A nanobody against a YchJ family protein from Alkalimarinus

The site on this YchJ family protein from Alkalimarinus mixes hydrophobic side chains, charges of both signs and backbone groups along helices and loops. A nanobody has to cover the greasy parts without leaving the polar ones stripped of water and unpaired. All structures here are computed, and each change in binding reflects how a model rates the variant's interface, with nothing measured.

The target sequence, possibly one domain of the protein: MTNNLKCPCGGDYAEQSLSYSECCEPFISGSAKPEHCEQLMRSRYTAYSLAKVDYLMATWHPSKQADLNRQELVQSAESTEWLRLEVVKSHQQGNNGVIEFNAWFKDSDGQGQKSEMKCLHETSRFEKVGEQWYYVDGDVESPGLSSSGLSKVGRNDPCPCGSGKKYKKCCG

The starting nanobody: EVQLVESGGGVVQPGGSLRLSCVASRISVSRRVMAWYRQTPGNQRDWLATIHLNGLLEYADSVKGRFTVSRDNAKNTVYLQMNSLRPEDTALYYCRDDLYDYWGQGTLVTVSS

Here is the predicted structure of the unmutated complex.
Amino acid sequence: MTNNLKCPCGGDYAEQSLSYSECCEPFISGSAKPEHCEQLMRSRYTAYSLAKVDYLMATWHPSKQADLNRQELVQSAESTEWLRLEVVKSHQQGNNGVIEFNAWFKDSDGQGQKSEMKCLHETSRFEKVGEQWYYVDGDVESPGLSSSGLSKVGRNDPCPCGSGKKYKKCCG
Amino acid sequence: EVQLVESGGGVVQPGGSLRLSCVASRISVSRRVMAWYRQTPGNQRDWLATIHLNGLLEYADSVKGRFTVSRDNAKNTVYLQMNSLRPEDTALYYCRDDLYDYWGQGTLVTVSS
Repeated sequence: MTNNLKCPCGGDYAEQSLSYSECCEPFISGSAKPEHCEQLMRSRYTAYSLAKVDYLMATWHPSKQADLNRQELVQSAESTEWLRLEVVKSHQQGNNGVIEFNAWFKDSDGQGQKSEMKCLHETSRFEKVGEQWYYVDGDVESPGLSSSGLSKVGRNDPCPCGSGKKYKKCCG
Repeated sequence: EVQLVESGGGVVQPGGSLRLSCVASRISVSRRVMAWYRQTPGNQRDWLATIHLNGLLEYADSVKGRFTVSRDNAKNTVYLQMNSLRPEDTALYYCRDDLYDYWGQGTLVTVSS
């Protein structure tokens, strides 16, 4: 068992990094439910890293679920190698939540020596419906923030957040 | 079409070991969610182990500590190392390309004295 490995989301709710089994696995497996929106956000990041697509679909806000395409989510998860998550701000008031984060990634098909690391910056919105937190949508800044002015994600590219939708239709 | 071919099954005594192989064609096993399942007659297939995109491993409680899943990208192969085998491990073992629901034909493992 390798469940002692650091959780993909960083597991840094405490001074020590939590393992996958201590951090996101209970939420993804369904043995526990997120009690606040940051737990949901981190579990969705981890789910994306592991291609836990059914969890992603089930935790999207109900108003958005009819538009989801499972194959697009699978392809998006497979094409993106997520490297690090940094939560910048976490705010929750009542049944609404907002998480601002940075996530670093590479194109996973970049098997050549020229793959470059990019940063996704997103301010994500969450809503609690009943006893369940859901991801609603987010504002995404272009990954072209990586420097040289050569953007790798256009408006019509798959969204880096893993929705399976074009960037302009999801986070743009 | 994706083809998955399992091998390495056989007859072993309780306490013995086997290594199963699953050779894939028309897909790469690197950056792919690959899983092992088993089936006894008259029952549904039971999930055993998964190797995820980033290499994280997951196991069913019934096999934790005894079974290990791994992959060799150069050989395009996924392995299931089975140790401390028990009679209840007797089953047909399947490899699956988990997100796309492609299955191999299976390899039989019989654990008997």

Numbering is sequential along each chain, without an antibody scheme. Mutations are always in the binder, and each candidate is compared with the template, the best design so far.

The first candidate combines Leu57His in CDR2 with Leu99Ile in CDR3. Leu57 grazes target Thr2 and Asn3, while Leu99 rests on Val74 and hydrogen-bonds through its backbone to Arg70. The pair is predicted to impair binding. No reliable pose emerges, so neither mutation can be singled out.

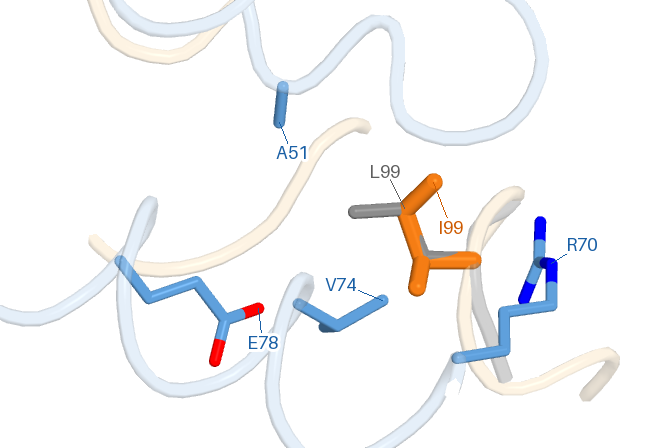
Leu99Ile, overlaid on the template pose near target Ala51, Arg70, Val74 and Glu78, with the old side chain gray, the new one orange and target residues blue. These views use one predicted model apiece and draw its polar contacts as dashes; the text follows the consensus of the predictions, so the two can differ.

Next come His52Trp and Leu53Lys in CDR2, with Leu99Tyr. His52 touches target Leu50 and Lys52 and bonds to the Leu50 backbone, Leu53 lies against Leu50, Ala51, Ala77 and Glu78, and Leu99 sits on Val74. The calculation favors this candidate, which becomes the template. Trp52 covers target Ala51 and Lys52. Lys53 pairs backbone to backbone with Leu50 and hydrogen-bonds to the backbones of Ala77 and Thr80, which binder Arg31 releases. Tyr99 bonds to the backbones of Ala51 and Val53 while touching Arg70 and Val74, and binder Arg32 gains a salt bridge to Glu78. Side chains with nonpolar bodies and polar tips plausibly suit this surface, though the credit is shared.

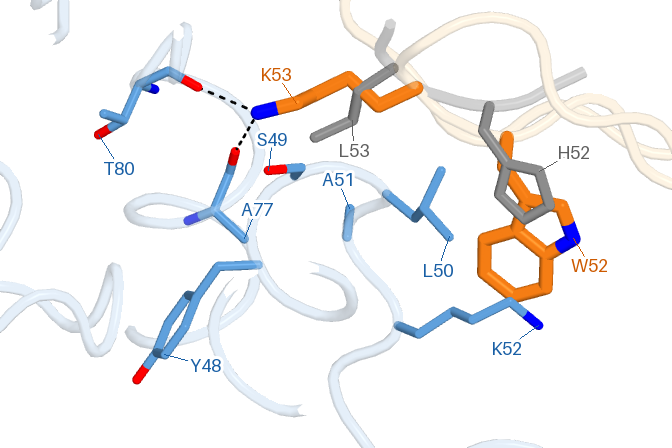
Leu53Lys and His52Trp with target Leu50, Ala51, Lys52, Ala77 and Thr80.

Asn54Phe, Leu56Ile and Tyr99His follow. Asn54 brushes target Leu5, Ser49 and Leu50, Leu56 contacts Leu5, Tyr20 and Leu50, and Tyr99 bridges Ala51, Val53, Arg70 and Val74. Together they are predicted to impair binding. Phe54 reaches target Pro8 and Ile56 adds Asn3, but His99 loses Val53 and Arg70, and binder Lys53 loses its backbone pairing with Leu50. The added contacts apparently do not repay those losses.

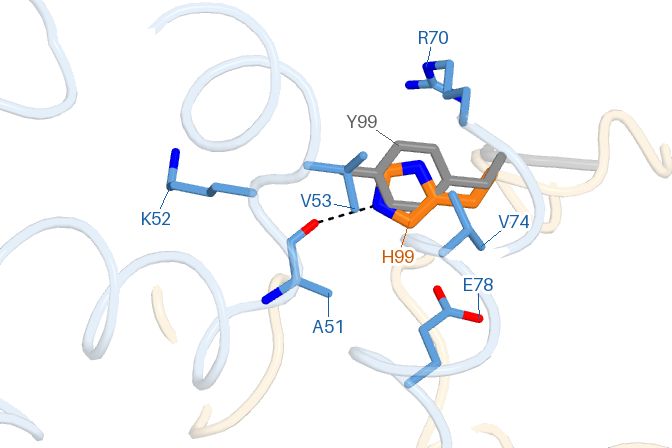
Tyr99His among target Ala51, Val53, Arg70 and Val74.

Arg31Thr changes a CDR1 residue that skims target Glu78, Ser79 and Ser108, and Tyr99Glu removes the ring between Ala51 and Val74. This candidate is strongly disfavored, and the model cannot place it with confidence. A carboxylate would be a poor partner for nonpolar side chains and backbone carbonyls, but Thr31 may also contribute.

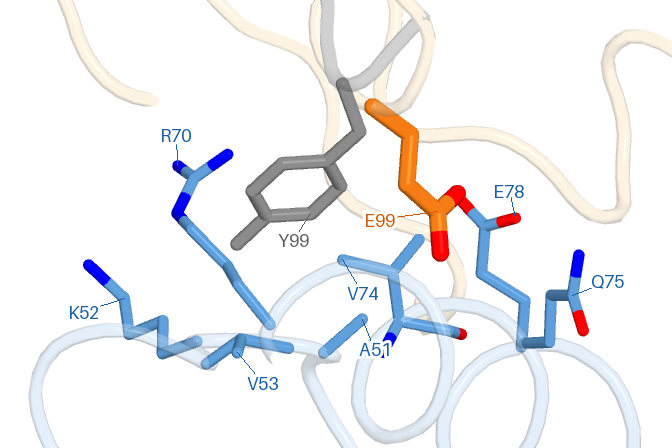
Tyr99Glu, overlaid on the template pose near target Ala51, Val53, Val74 and Glu78.

Leu57Tyr is then paired with Tyr100Phe. Leu57 only grazes target Asn3, whereas Tyr100, in CDR3, leans on Val74 and hydrogen-bonds to Glu78. The pair is predicted to impair binding severely, leaving no dependable pose. Phenylalanine lacks the hydroxyl that could bond to Glu78, a possible cause that this pairing does not isolate.

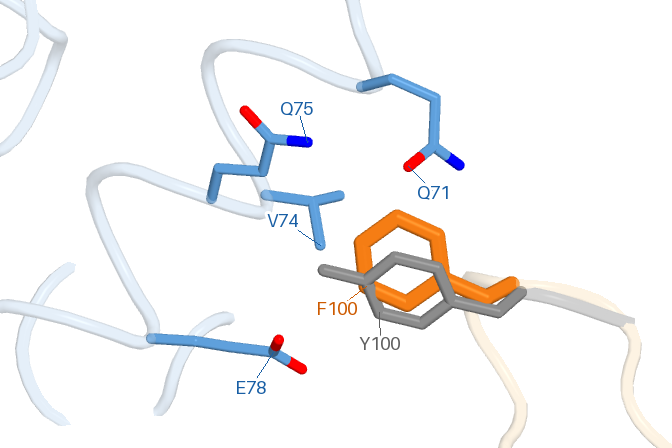
Tyr100Phe, overlaid on the template pose beside target Val74 and Glu78.

Arg32Lys and Tyr100Arg both alter partners of target Glu78, which forms a salt bridge with Arg32 in CDR1 and a hydrogen bond with Tyr100. They are predicted to improve binding, and both enter the template. Arg100 takes over the salt bridge, Lys32 lies against Glu78, and binder Arg31 bonds to its backbone. The acid may be better served by an arginine reaching from CDR3, although the mutations are not tested separately.

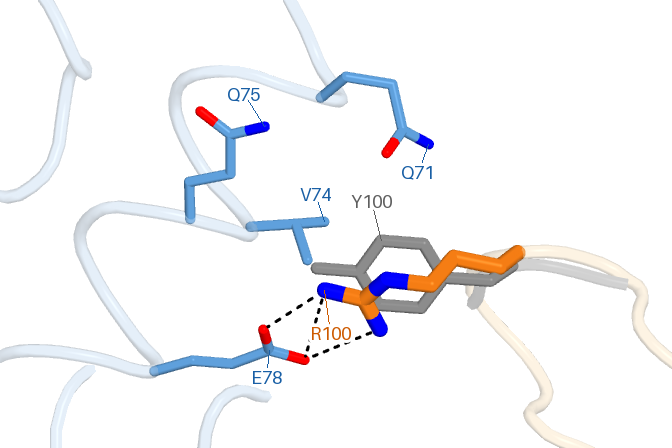
Arg32Lys's companion mutation, Tyr100Arg, beside target Val74 and Glu78.

Leu57Glu, alone, replaces a residue in marginal contact with target Met1. Predicted binding is essentially unchanged, and the template stays. Glu57 touches target Thr2 and bonds through its backbone to Asn3. The target's N-terminus may be too mobile for these contacts to matter much.

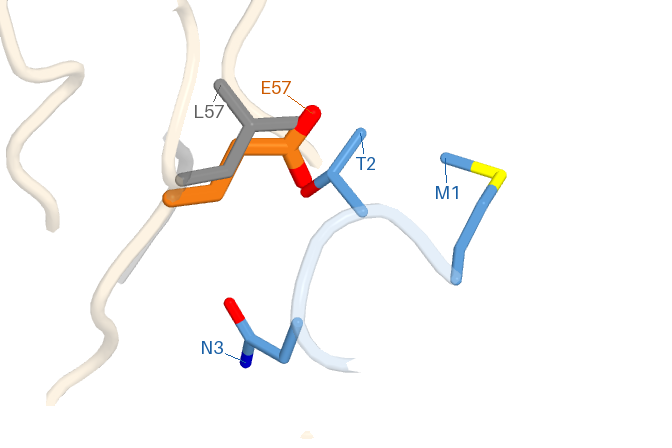
Leu57Glu near target Met1, Thr2 and Asn3.

Another candidate carries Arg31Lys, Asn54Ser and Glu58Gln. Arg31 bonds to the backbone of target Glu78, Asn54 touches Leu50, and Glu58, in CDR2, forms a salt bridge with Lys52 while lying near Glu25. The calculation strongly disfavors the set and finds no convincing arrangement. Glutamine would relieve repulsion from Glu25 but forfeit the salt bridge, a trade that cannot be separated from the other mutations.

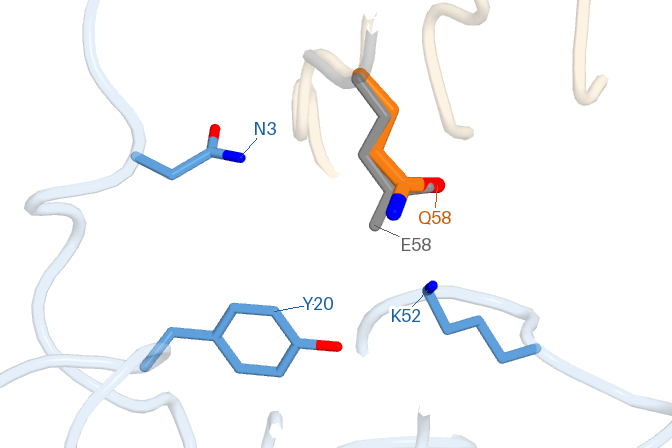
Glu58Gln, overlaid on the template pose near target Asn3, Tyr20 and Lys52.

Tyr99Phe removes just the hydroxyl from a residue that bonds to the backbones of target Ala51 and Val53. It is predicted to impair binding sharply. The ring still touches Ala51, Val53 and Val74, but the hydrogen bonds and the Arg70 contact disappear, as does binder Arg31's bond to Glu78. This isolated change suggests that the hydroxyl anchors the ring and that hydrophobic contact alone is insufficient.

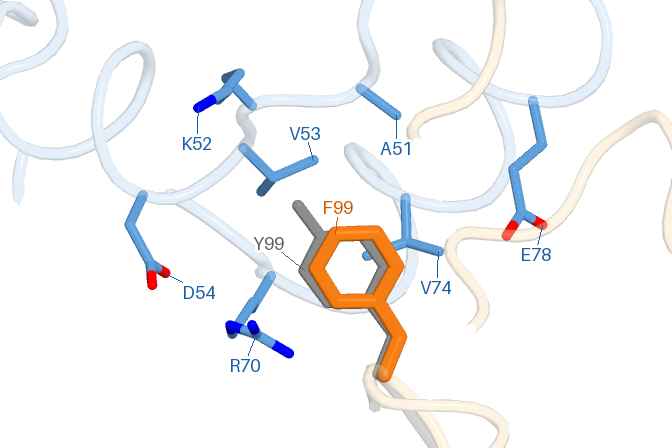
Tyr99Phe among target Ala51, Val53, Arg70 and Val74.

Leu57Tyr returns by itself, where leucine skims target Met1. It is favored by the calculation and joins the template. Tyr57 only brushes Met1 and Thr2, and binder Lys53 loses some contact with Ala77 and Glu78, so the contacts do not explain the gain. The result does cast suspicion on Tyr100Phe in the earlier pair, although the template has since changed.

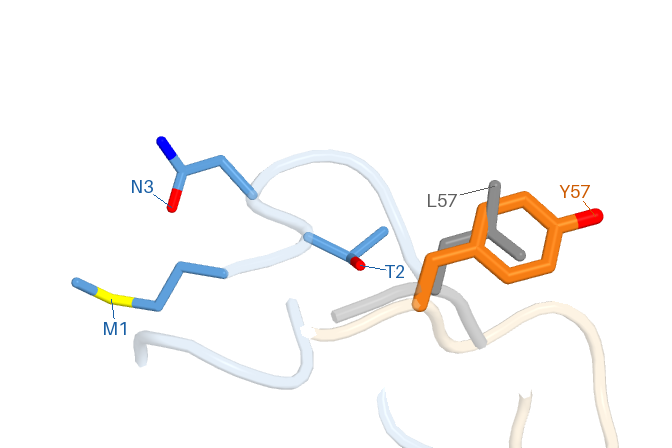
Leu57Tyr near target Met1, Thr2 and Asn3.

Lys32Leu, Asn54Gln and Tyr99Phe come together. Lys32 now only grazes target Glu78, Asn54 bonds to the Ser49 backbone, and Tyr99 to the Ala51 and Val53 backbones. The calculation disfavors the combination. Leu32 stays peripheral, Gln54 reaches the backbone of target Trp82, and CDR1 picks up Asp109 and Gly110, but Phe99 keeps only Ala51 and Val74. The new contacts may partly cushion the loss of the hydroxyl.

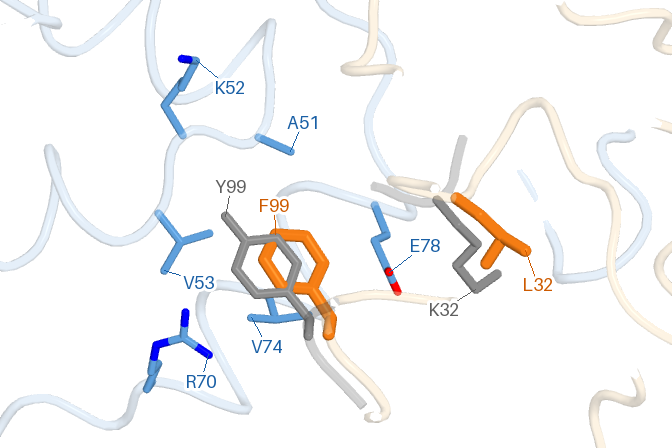
Tyr99Phe and Lys32Leu with target Ala51, Val53, Val74 and Glu78.

Tyr57Phe and Tyr99Ser alter the tyrosine that brushes target Met1 and Thr2 and the one that spans Ala51 to Val74. They are predicted to impair binding greatly, and no trustworthy pose results. Serine keeps a hydroxyl but is probably too short to deliver it to the target backbone, while Phe57's share is unknown.

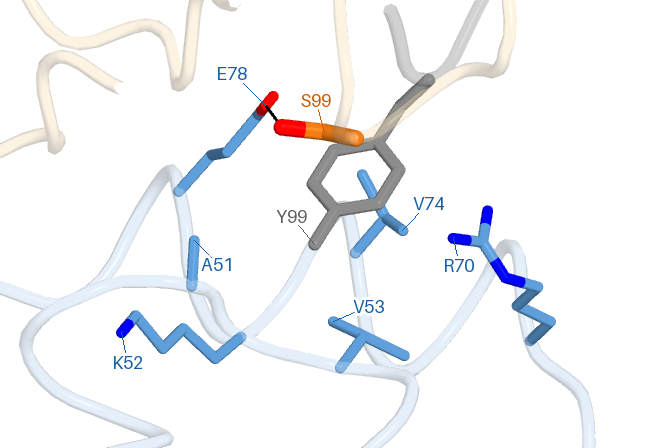
Tyr99Ser among target Ala51, Val53, Arg70 and Val74.

Tyr99Val is a lone change to the side chain that contacts target Ala51, Val53, Arg70 and Val74. It is heavily disfavored, with the binder's placement left uncertain. Valine offers neither reach nor a side-chain hydrogen bond, and this position appears to need both.

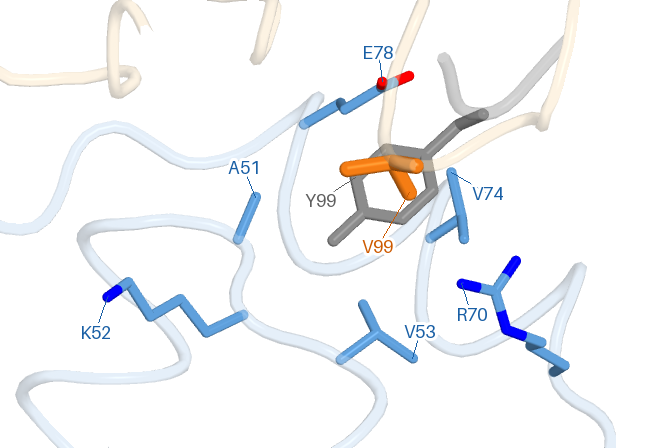
Tyr99Val, overlaid on the template pose near target Ala51, Val53, Arg70 and Val74.

Lys53Asn shortens the residue that runs along target Leu50 and Ala51 and bonds to the backbones of Ala77 and Thr80. This single mutation is predicted to impair binding severely, and the model settles on no clear pose. Asparagine can donate hydrogen bonds, but it likely cannot span that distance, and it lacks lysine's charge and nonpolar stem.

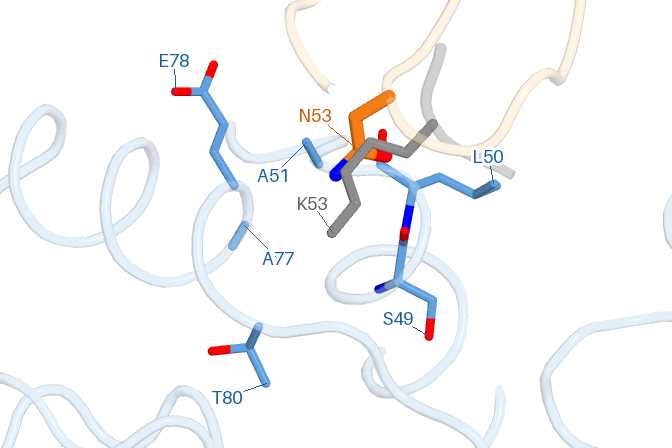
Lys53Asn, overlaid on the template pose near target Leu50, Ala51, Ala77 and Thr80.

Ser28Leu and Lys32Ser in CDR1 accompany Arg100Lys. Ser28 and Lys32 lightly touch target Gln111 and Glu78, respectively, and Arg100 holds the salt bridge to Glu78. The calculation strongly disfavors this candidate and yields no credible complex. Lysine keeps the charge but may grip the carboxylate less well than a guanidinium, and the CDR1 changes could also be responsible.

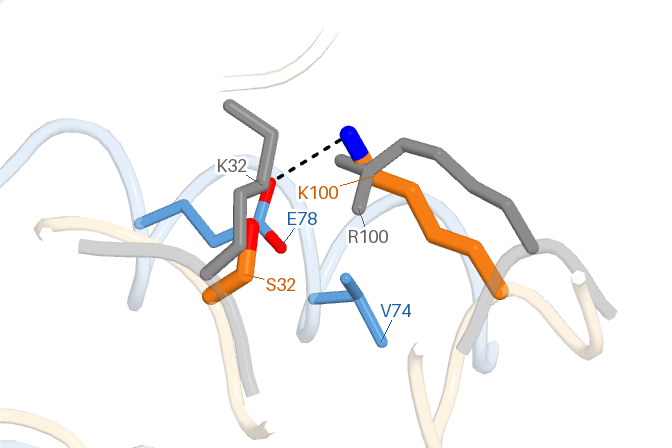
Arg100Lys and Lys32Ser, overlaid on the template pose near target Val74 and Glu78.

Trp52Phe, Leu56Phe and Tyr99Leu form the next set. Trp52 covers target Ala51 and Lys52, Leu56 meets Leu5, Tyr20 and Leu50, and Tyr99 bonds to the Ala51 and Val53 backbones. The set is predicted to impair binding greatly. Phe52 shifts from Ala51 to Leu50, Phe56 adds Asn3 and Pro8, and Leu99 retreats to Arg70 and Val74. Binder Lys53 loses Leu50 and Ala51, and although binder Lys32 gains a salt bridge to Glu78, binder Asp97 also nears that acid. Broader hydrophobic coverage seems a poor exchange for the lost hydrogen bonds.

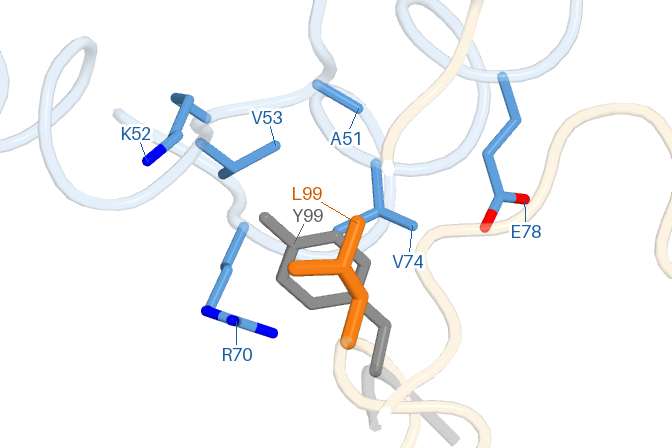
Tyr99Leu among target Ala51, Val53, Arg70 and Val74.

Leu56Met and Tyr57Arg change the leucine on target Leu5, Tyr20 and Leu50 and its neighbor near Met1 and Thr2. The pair is strongly disfavored. Met56 trades Leu5 for Asn3, Arg57 bonds through its backbone to Asn3, and binder Asn54 loses its bond to Ser49. CDR2 may sit less well, though these modest shifts do not fully explain so large a drop.

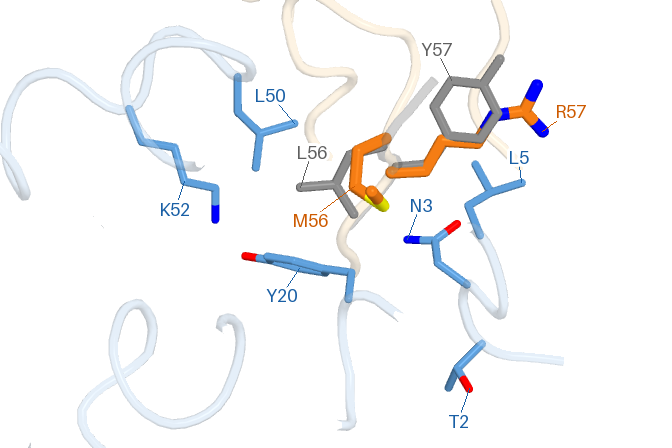
Leu56Met and Tyr57Arg with target Asn3, Leu5, Tyr20 and Leu50.

The best design carries Arg32Lys, His52Trp, Leu53Lys, Leu57Tyr, Leu99Tyr and Tyr100Arg. It is predicted to bind far better than the start, with a confidently modelled interface.

Its sequence: EVQLVESGGGVVQPGGSLRLSCVASRISVSRKVMAWYRQTPGNQRDWLATIWKNGLYEYADSVKGRFTVSRDNAKNTVYLQMNSLRPEDTALYYCRDDYRDYWGQGTLVTVSS

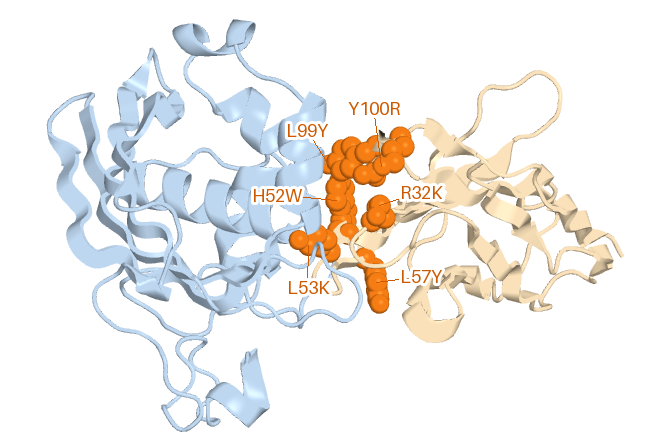
The final complex, with the target pale blue, the binder pale orange and side chains that differ from the start as orange spheres.

The predictions favor long side chains that cross this target's nonpolar surface and end in a polar group. The clearest cases, both supported by single mutations, are binder Tyr99, bonding to the Ala51 and Val53 backbones, and binder Lys53, reaching those of Ala77 and Thr80. With less direct support, they favor Arg100 opposite target Glu78, Trp52 over Ala51 and Lys52, and Leu56 on Leu5, Tyr20 and Leu50, while keeping Asn54 at the Ser49 backbone and Glu58 paired with Lys52. Tyrosine is preferred at binder position 57 for reasons the contacts leave open. The changes to avoid are shortening Lys53, removing the ring or hydroxyl of Tyr99, and giving up hydrogen bonds to the target backbone for extra contact at the rim.